# Interface replacements in a nanobody designed against cytochrome c6

The target is cytochrome c6: MRMLKALLSLFMVLLISGCGEEAVEGRWYAQAQVNRGKQVFVENCAECHGRSAQGAFNWRSPLDDGAYPPPPLNGSAHAWHHSFDTLMRTIDKGGIPVGGQMPAFEDKLSEGEKEAAIAYFQSQWDDRIYKAWLDRGGR

The starting nanobody, numbered sequentially along its chain, is: QLQLVESGGGLVQAGGSMRLSCAASGSISTTLMGWHRQAPGKQRELVAAIYKDGTGYDDSVKGRFTISRDNTKNTVYLQMNSLKVEDTAVYYCARSTFRNGIFSSYWGQGTQVTVSS

All structures and binding effects are computed with a model rather than measured.

## Trial 1. Positions 30 and 103

The binder bearing tyrosine in place of Thr30 and aspartate in place of Phe103 is predicted to greatly underperform the starting design, which remains the incumbent. Thr30 (CDR1) only grazes target Glu47, whereas Phe103 (CDR3) lies against target Cys48, Leu63, Pro69 and Pro70. The variant cannot be placed reliably. A charge probably suits this nonpolar patch poorly, although neither replacement is tested alone.

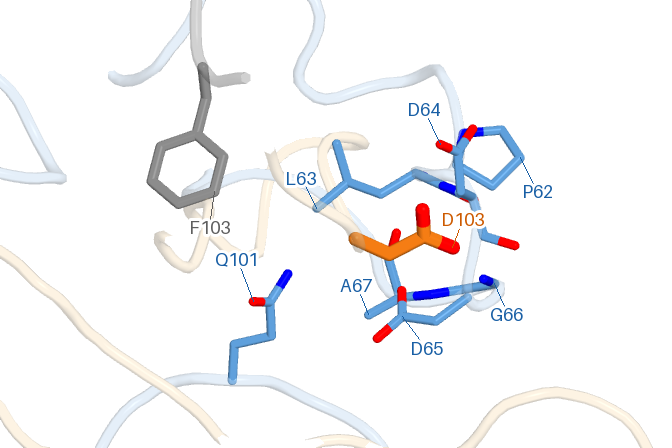
Aspartate (orange) in place of Phe103 (gray), overlaid on the incumbent's pose, with target residues (blue) including Leu63, Asp65 and Gln101. In every panel, a dashed line is a polar contact in that particular model; the text follows the consensus of the predictions, so the two can differ.

## Trial 2. Position 57

Proline in place of Tyr57, set against the incumbent, leaves the predicted advantage with the incumbent. This CDR2 tyrosine only brushes target Ile96 and Pro97, and the variant's pose is uncertain, so contacts explain little. Proline may distort the neighboring backbone.

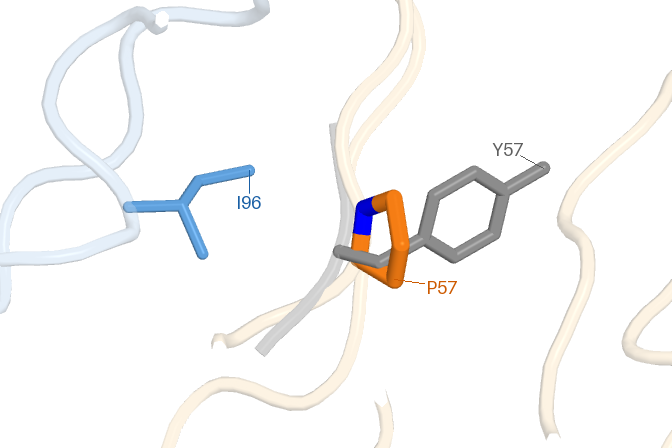
Proline in place of Tyr57, with target Ile96.

## Trial 3. Positions 30 and 98

Arginine in place of Thr30 with tyrosine in place of Phe98 is predicted to enhance affinity, and both are carried forward. Arg30 forms a salt bridge with target Glu47, which threonine scarcely reaches. In CDR3, Tyr98 keeps the ring's contacts with target Glu47, Gly50, Gly55 and Ala56, adding contact with Cys48 and hydrogen bonds to Gln54 and the Gly55 backbone. Either replacement, or both, could supply the gain.

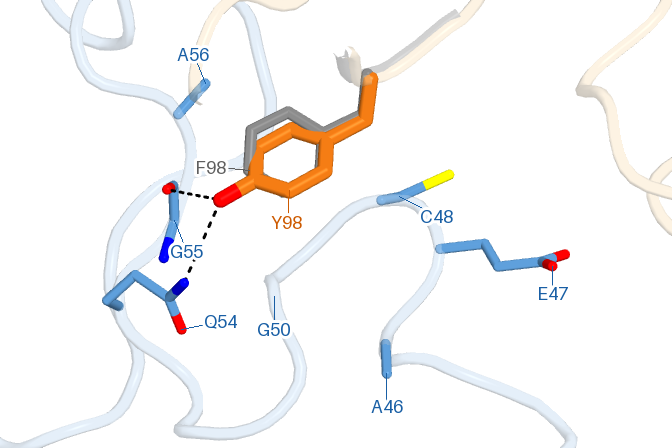
Tyrosine in place of Phe98, with target Glu47, Gln54 and Gly55.

## Trial 4. Positions 51 and 103

The expected effect of arginine in place of Tyr51 and threonine in place of Phe103 is much weaker binding. In the incumbent, Tyr51 (CDR2) rests against target Asn44 and Glu47, hydrogen-bonding to the latter. No dependable pose emerges for the variant, plausibly because two aromatic packing surfaces disappear together.

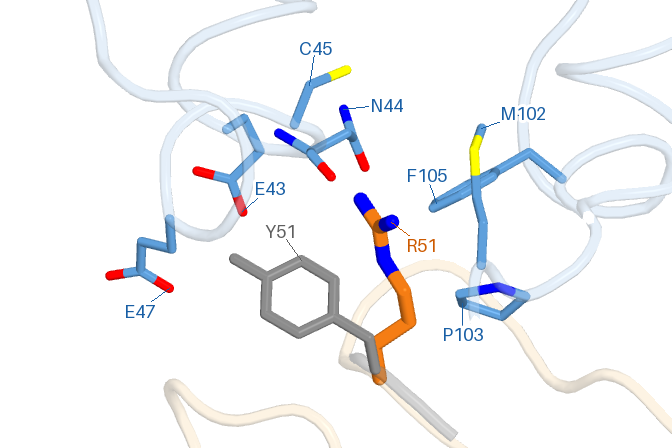
Arginine in place of Tyr51, overlaid on the incumbent's pose, with target Glu43, Asn44 and Glu47.

## Trial 5. Positions 30 and 52

For tyrosine in place of Arg30 and glycine in place of Lys52, the prediction is sharply reduced binding. Arg30 and Lys52 (CDR2) form salt bridges with target Glu47 and Glu43, respectively. The variant's position is unresolved, but removing both positive charges may spoil the match with this acidic stretch.

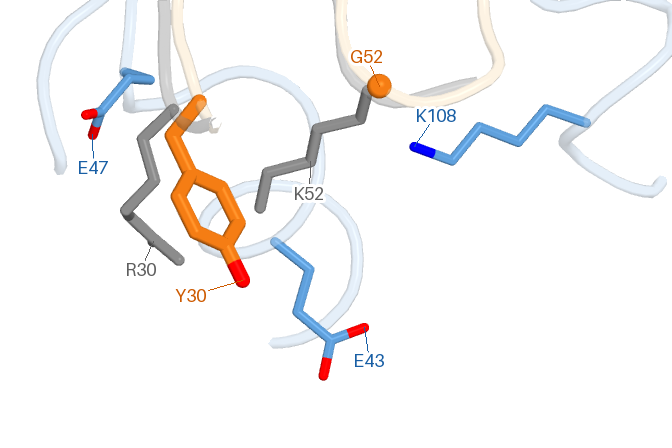
Tyrosine in place of Arg30 and glycine in place of Lys52, with target Glu43, Glu47 and Lys108.

## Trial 6. Position 101

The binder bearing tyrosine in place of Gly101 is predicted to perform like the incumbent, which is retained. This CDR3 position keeps its backbone hydrogen bond with target Phe57, a bond that needs no side chain. The ring adds contact with target Gln54 without evident benefit.

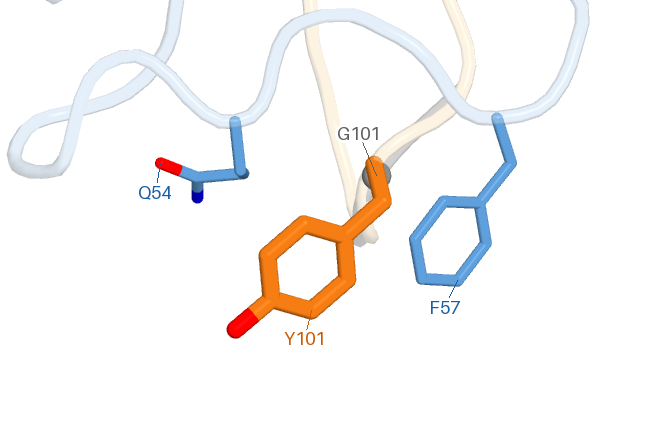
Tyrosine in place of Gly101, with target Gln54 and Phe57.

## Trial 7. Position 54

Aspartate in place of Gly54, set against the incumbent, leaves a large predicted advantage with the incumbent. This CDR2 glycine lightly touches target Pro103, Ala104, Phe105 and Lys108. The variant has no trustworthy pose. Despite the nearby lysine, a carboxylate may be costly to strip of water in these mostly nonpolar surroundings.

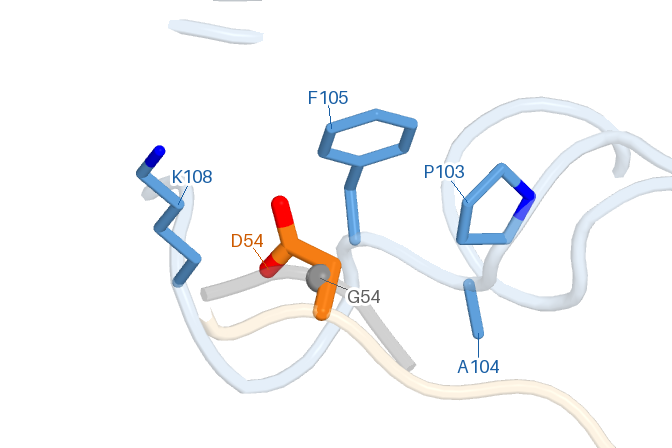
Aspartate in place of Gly54, with target Pro103, Ala104, Phe105 and Lys108.

## Trial 8. Position 54

Alanine in place of Gly54 is predicted to enhance affinity greatly, and the variant becomes the incumbent. Ala54 settles against target Pro103 and Phe105, which glycine only skims, and binder Asp53 gains a backbone hydrogen bond to target Lys108. The methyl group probably fills a small nonpolar gap and may also steady the loop.

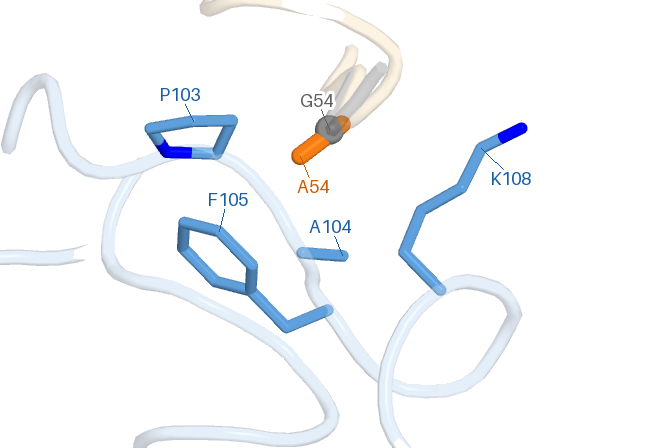
Alanine in place of Gly54, with target Pro103, Ala104, Phe105 and Lys108.

## Trial 9. Positions 49 and 52

The expected effect of leucine in place of Ala49 and asparagine in place of Lys52, both in CDR2, is weaker binding. Where alanine makes only faint contact, leucine meets target Ile96, Gln101 and Met102. However, Asn52 gives up lysine's salt bridge and hydrogen bond to target Glu43. Binder His36 also loses its packing against target Asp65, and binder Asp53 its bond to target Lys108. These losses apparently outweigh the added packing.

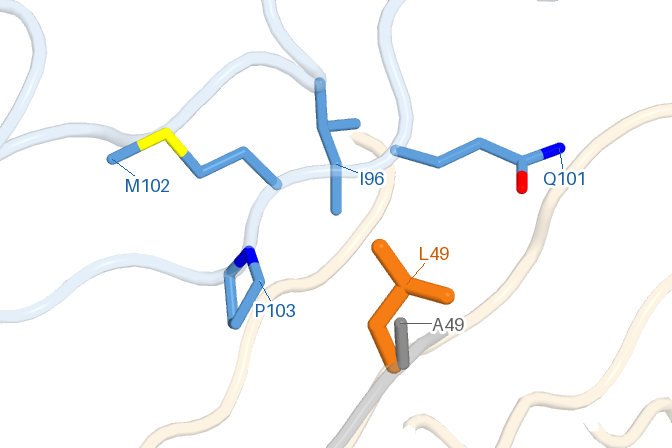
Leucine in place of Ala49, with target Ile96, Gln101 and Met102.

## Trial 10. Position 56

For tryptophan in place of Gly56, the prediction is greatly reduced binding. This CDR2 glycine has little target contact, while tryptophan lies against target Gly94, Gly95 and Pro103 and hydrogen-bonds to the Lys93 backbone. Binder framework residue Leu46 loses contact with target Ile96, suggesting that the bulky ring disturbs the surrounding fit.

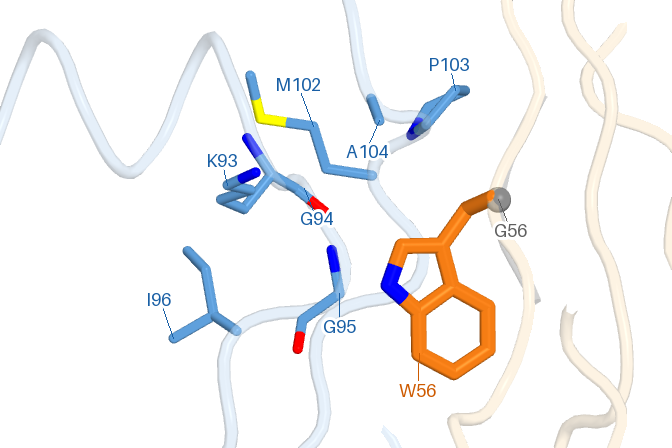
Tryptophan in place of Gly56, with target Lys93, Gly94, Gly95 and Pro103.

## Trial 11. Positions 102 and 103

The binder bearing aspartate in place of Ile102 and methionine in place of Phe103 is predicted to fall far short of the incumbent. Ile102 leans on target Phe57 and Asn58, whereas aspartate finds no lasting partner. Met103 merely brushes target Leu63 and Gln101, losing phenylalanine's packing and its backbone hydrogen bond to target Asn58. Together the replacements seem to loosen a hydrophobic anchor in CDR3.

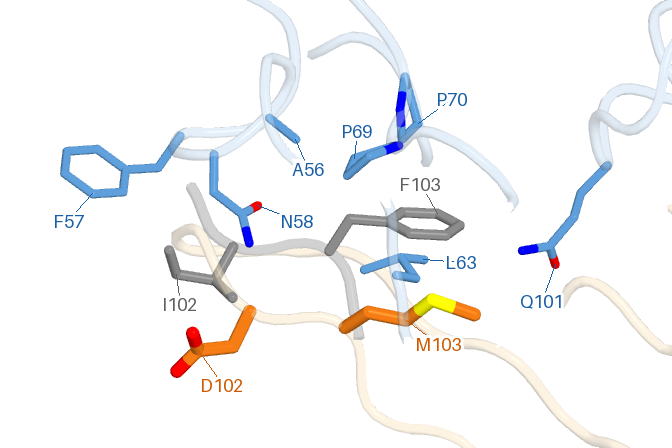
Aspartate in place of Ile102 and methionine in place of Phe103, with target Phe57, Asn58 and Leu63.

## Trial 12. Position 53

Isoleucine in place of Asp53, set against the incumbent, gives a predicted tie, and aspartate stays. At this CDR2 position, both residues contact target Lys108 and form a backbone hydrogen bond to it, so the negative charge appears dispensable.

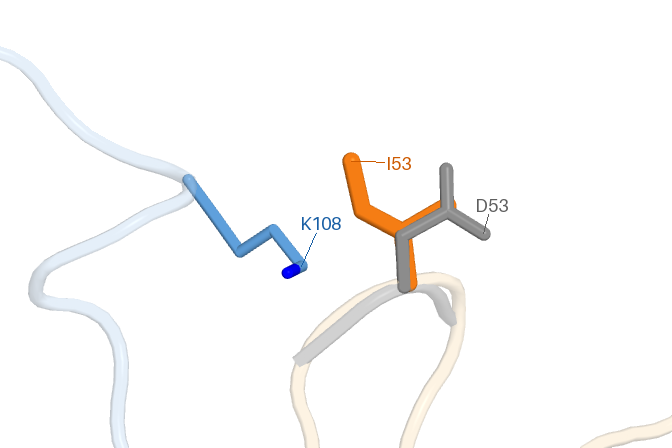
Isoleucine in place of Asp53, with target Lys108.

## Trial 13. Positions 30 and 101

Aspartate in place of Arg30 with serine in place of Gly101 is predicted to preserve affinity, and the incumbent stands. The salt bridge to target Glu47 disappears, as does binder Asp53's bond to target Lys108. Ser101 keeps the backbone bond with target Phe57 and adds packing there. Either serine compensates, or the lost interactions contribute little.

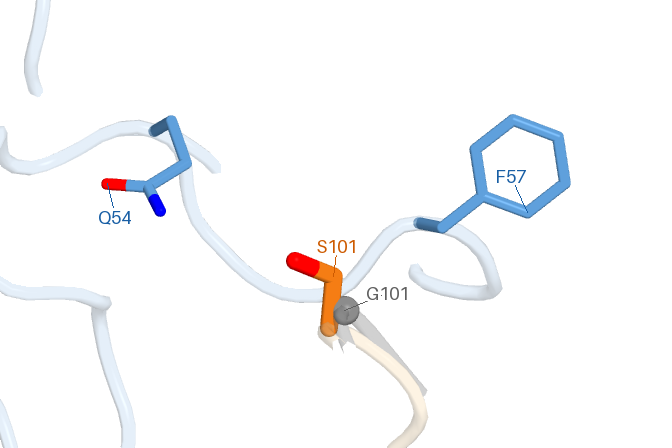
Serine in place of Gly101, with target Gln54 and Phe57.

## Trial 14. Position 54

The expected effect of methionine in place of Ala54 is weaker binding. Methionine retains contact with target Pro103 and Phe105 and extends to Lys108, but binder Asp53 loses its backbone bond to that lysine. The site seems too tight for a long side chain, even a nonpolar one.

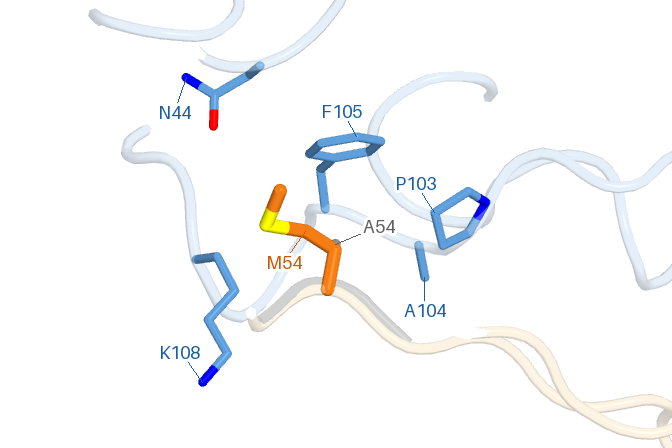
Methionine in place of Ala54, with target Pro103, Phe105 and Lys108.

## Trial 15. Positions 32 and 51

For threonine in place of Leu32 and histidine in place of Tyr51, the prediction is much reduced binding. Position 32 (CDR1) no longer rests on target Pro103, while His51 hydrogen-bonds to target Glu47 but loses contact with Asn44. Binder Asp53 and Tyr98 lose hydrogen bonds to target Lys108 and Gln54, respectively. New polar links from binder Lys52 to target Glu47 and binder Ser96 to target Gln101 apparently cannot compensate.

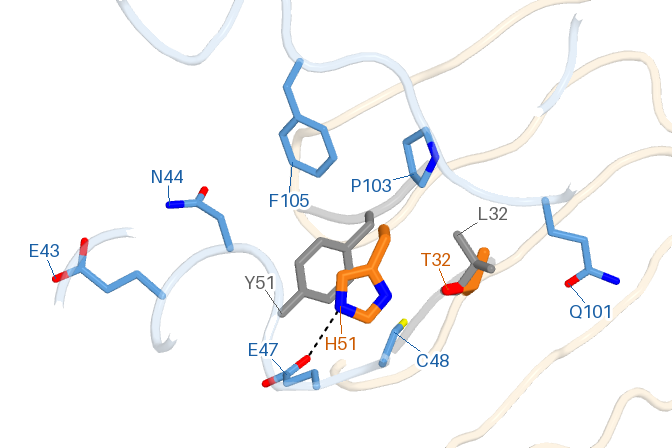
Threonine in place of Leu32 and histidine in place of Tyr51, with target Asn44, Glu47 and Pro103.

## Trial 16. Positions 30 and 98

The binder bearing threonine in place of Arg30 and phenylalanine in place of Tyr98 is predicted to match the incumbent, which is kept. This reversal of trial 3 removes the salt bridge to target Glu47 and the hydrogen bonds to Gln54 and Gly55. With binder Ala54 present, the earlier benefit is no longer evident, and the contacts do not explain why.

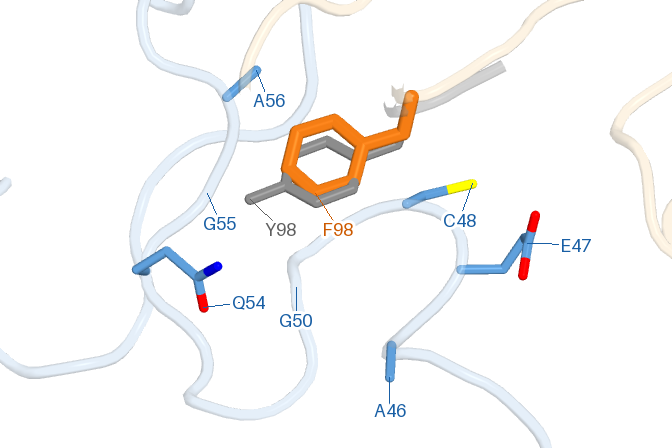
Phenylalanine in place of Tyr98, with target Glu47, Gln54 and Gly55.

## Trial 17. Positions 52 and 54

Arginine in place of Lys52 with tryptophan in place of Ala54, set against the incumbent, leaves the incumbent far ahead in predicted binding. Arg52 keeps the hydrogen bond to target Glu43 but not the salt bridge. Trp54 meets target Asn44, Phe105 and Lys108 but leaves Pro103. Binder Tyr51 parts from target Asn44, and binder Asp53 from target Lys108. This suggests crowding in CDR2 that new hydrogen bonds from binder Ser96 and Trp107 do not offset.

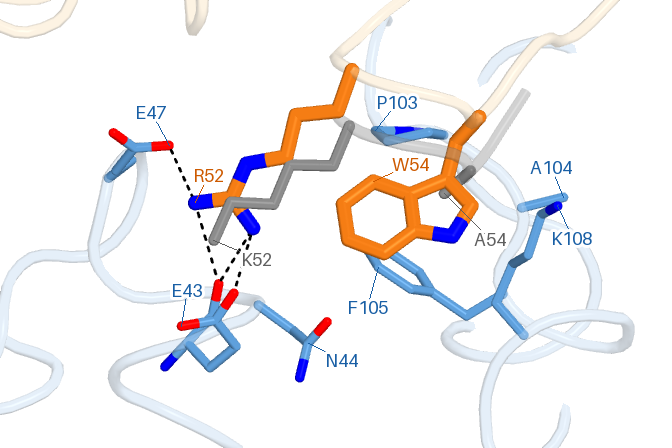
Arginine in place of Lys52 and tryptophan in place of Ala54, with target Glu43, Asn44, Phe105 and Lys108.

## What the predictions favor

The best design carries Arg30, Ala54 and Tyr98: QLQLVESGGGLVQAGGSMRLSCAASGSISRTLMGWHRQAPGKQRELVAAIYKDATGYDDSVKGRFTISRDNTKNTVYLQMNSLKVEDTAVYYCARSTYRNGIFSSYWGQGTQVTVSS

It is predicted to bind far better than the starting design, with moderate confidence in the modelled interface.

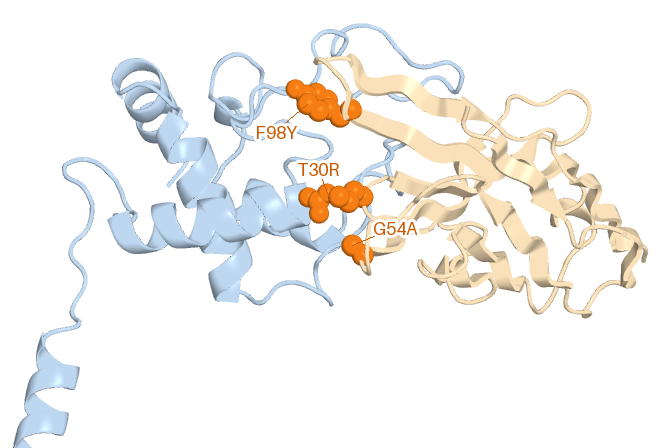
The final complex, with the target pale blue, the binder pale orange and side chains that differ from the start as orange spheres.

The clearest predicted preference is for a small nonpolar side chain at binder position 54, against target Pro103 and Phe105. Alanine surpasses glycine, while aspartate and methionine fare poorly, as does tryptophan in a paired replacement.

Paired replacements also favor keeping the binder's hydrophobic and aromatic contacts: Leu32 on target Pro103, Tyr51 on target Asn44 and Glu47, Ile102 on target Phe57, and Phe103 on target Leu63, Pro69 and Pro70. They likewise support lysine at position 52, opposite target Glu43. Position 98 accepts tyrosine or phenylalanine, and positions 30, 53 and 101 tolerate some variation, the last two probably because they bond through the backbone.

The predictions disfavor charge or bulk at binder position 54, tryptophan at 56, proline at 57, and the exchange of established hydrophobic packing for polar side chains.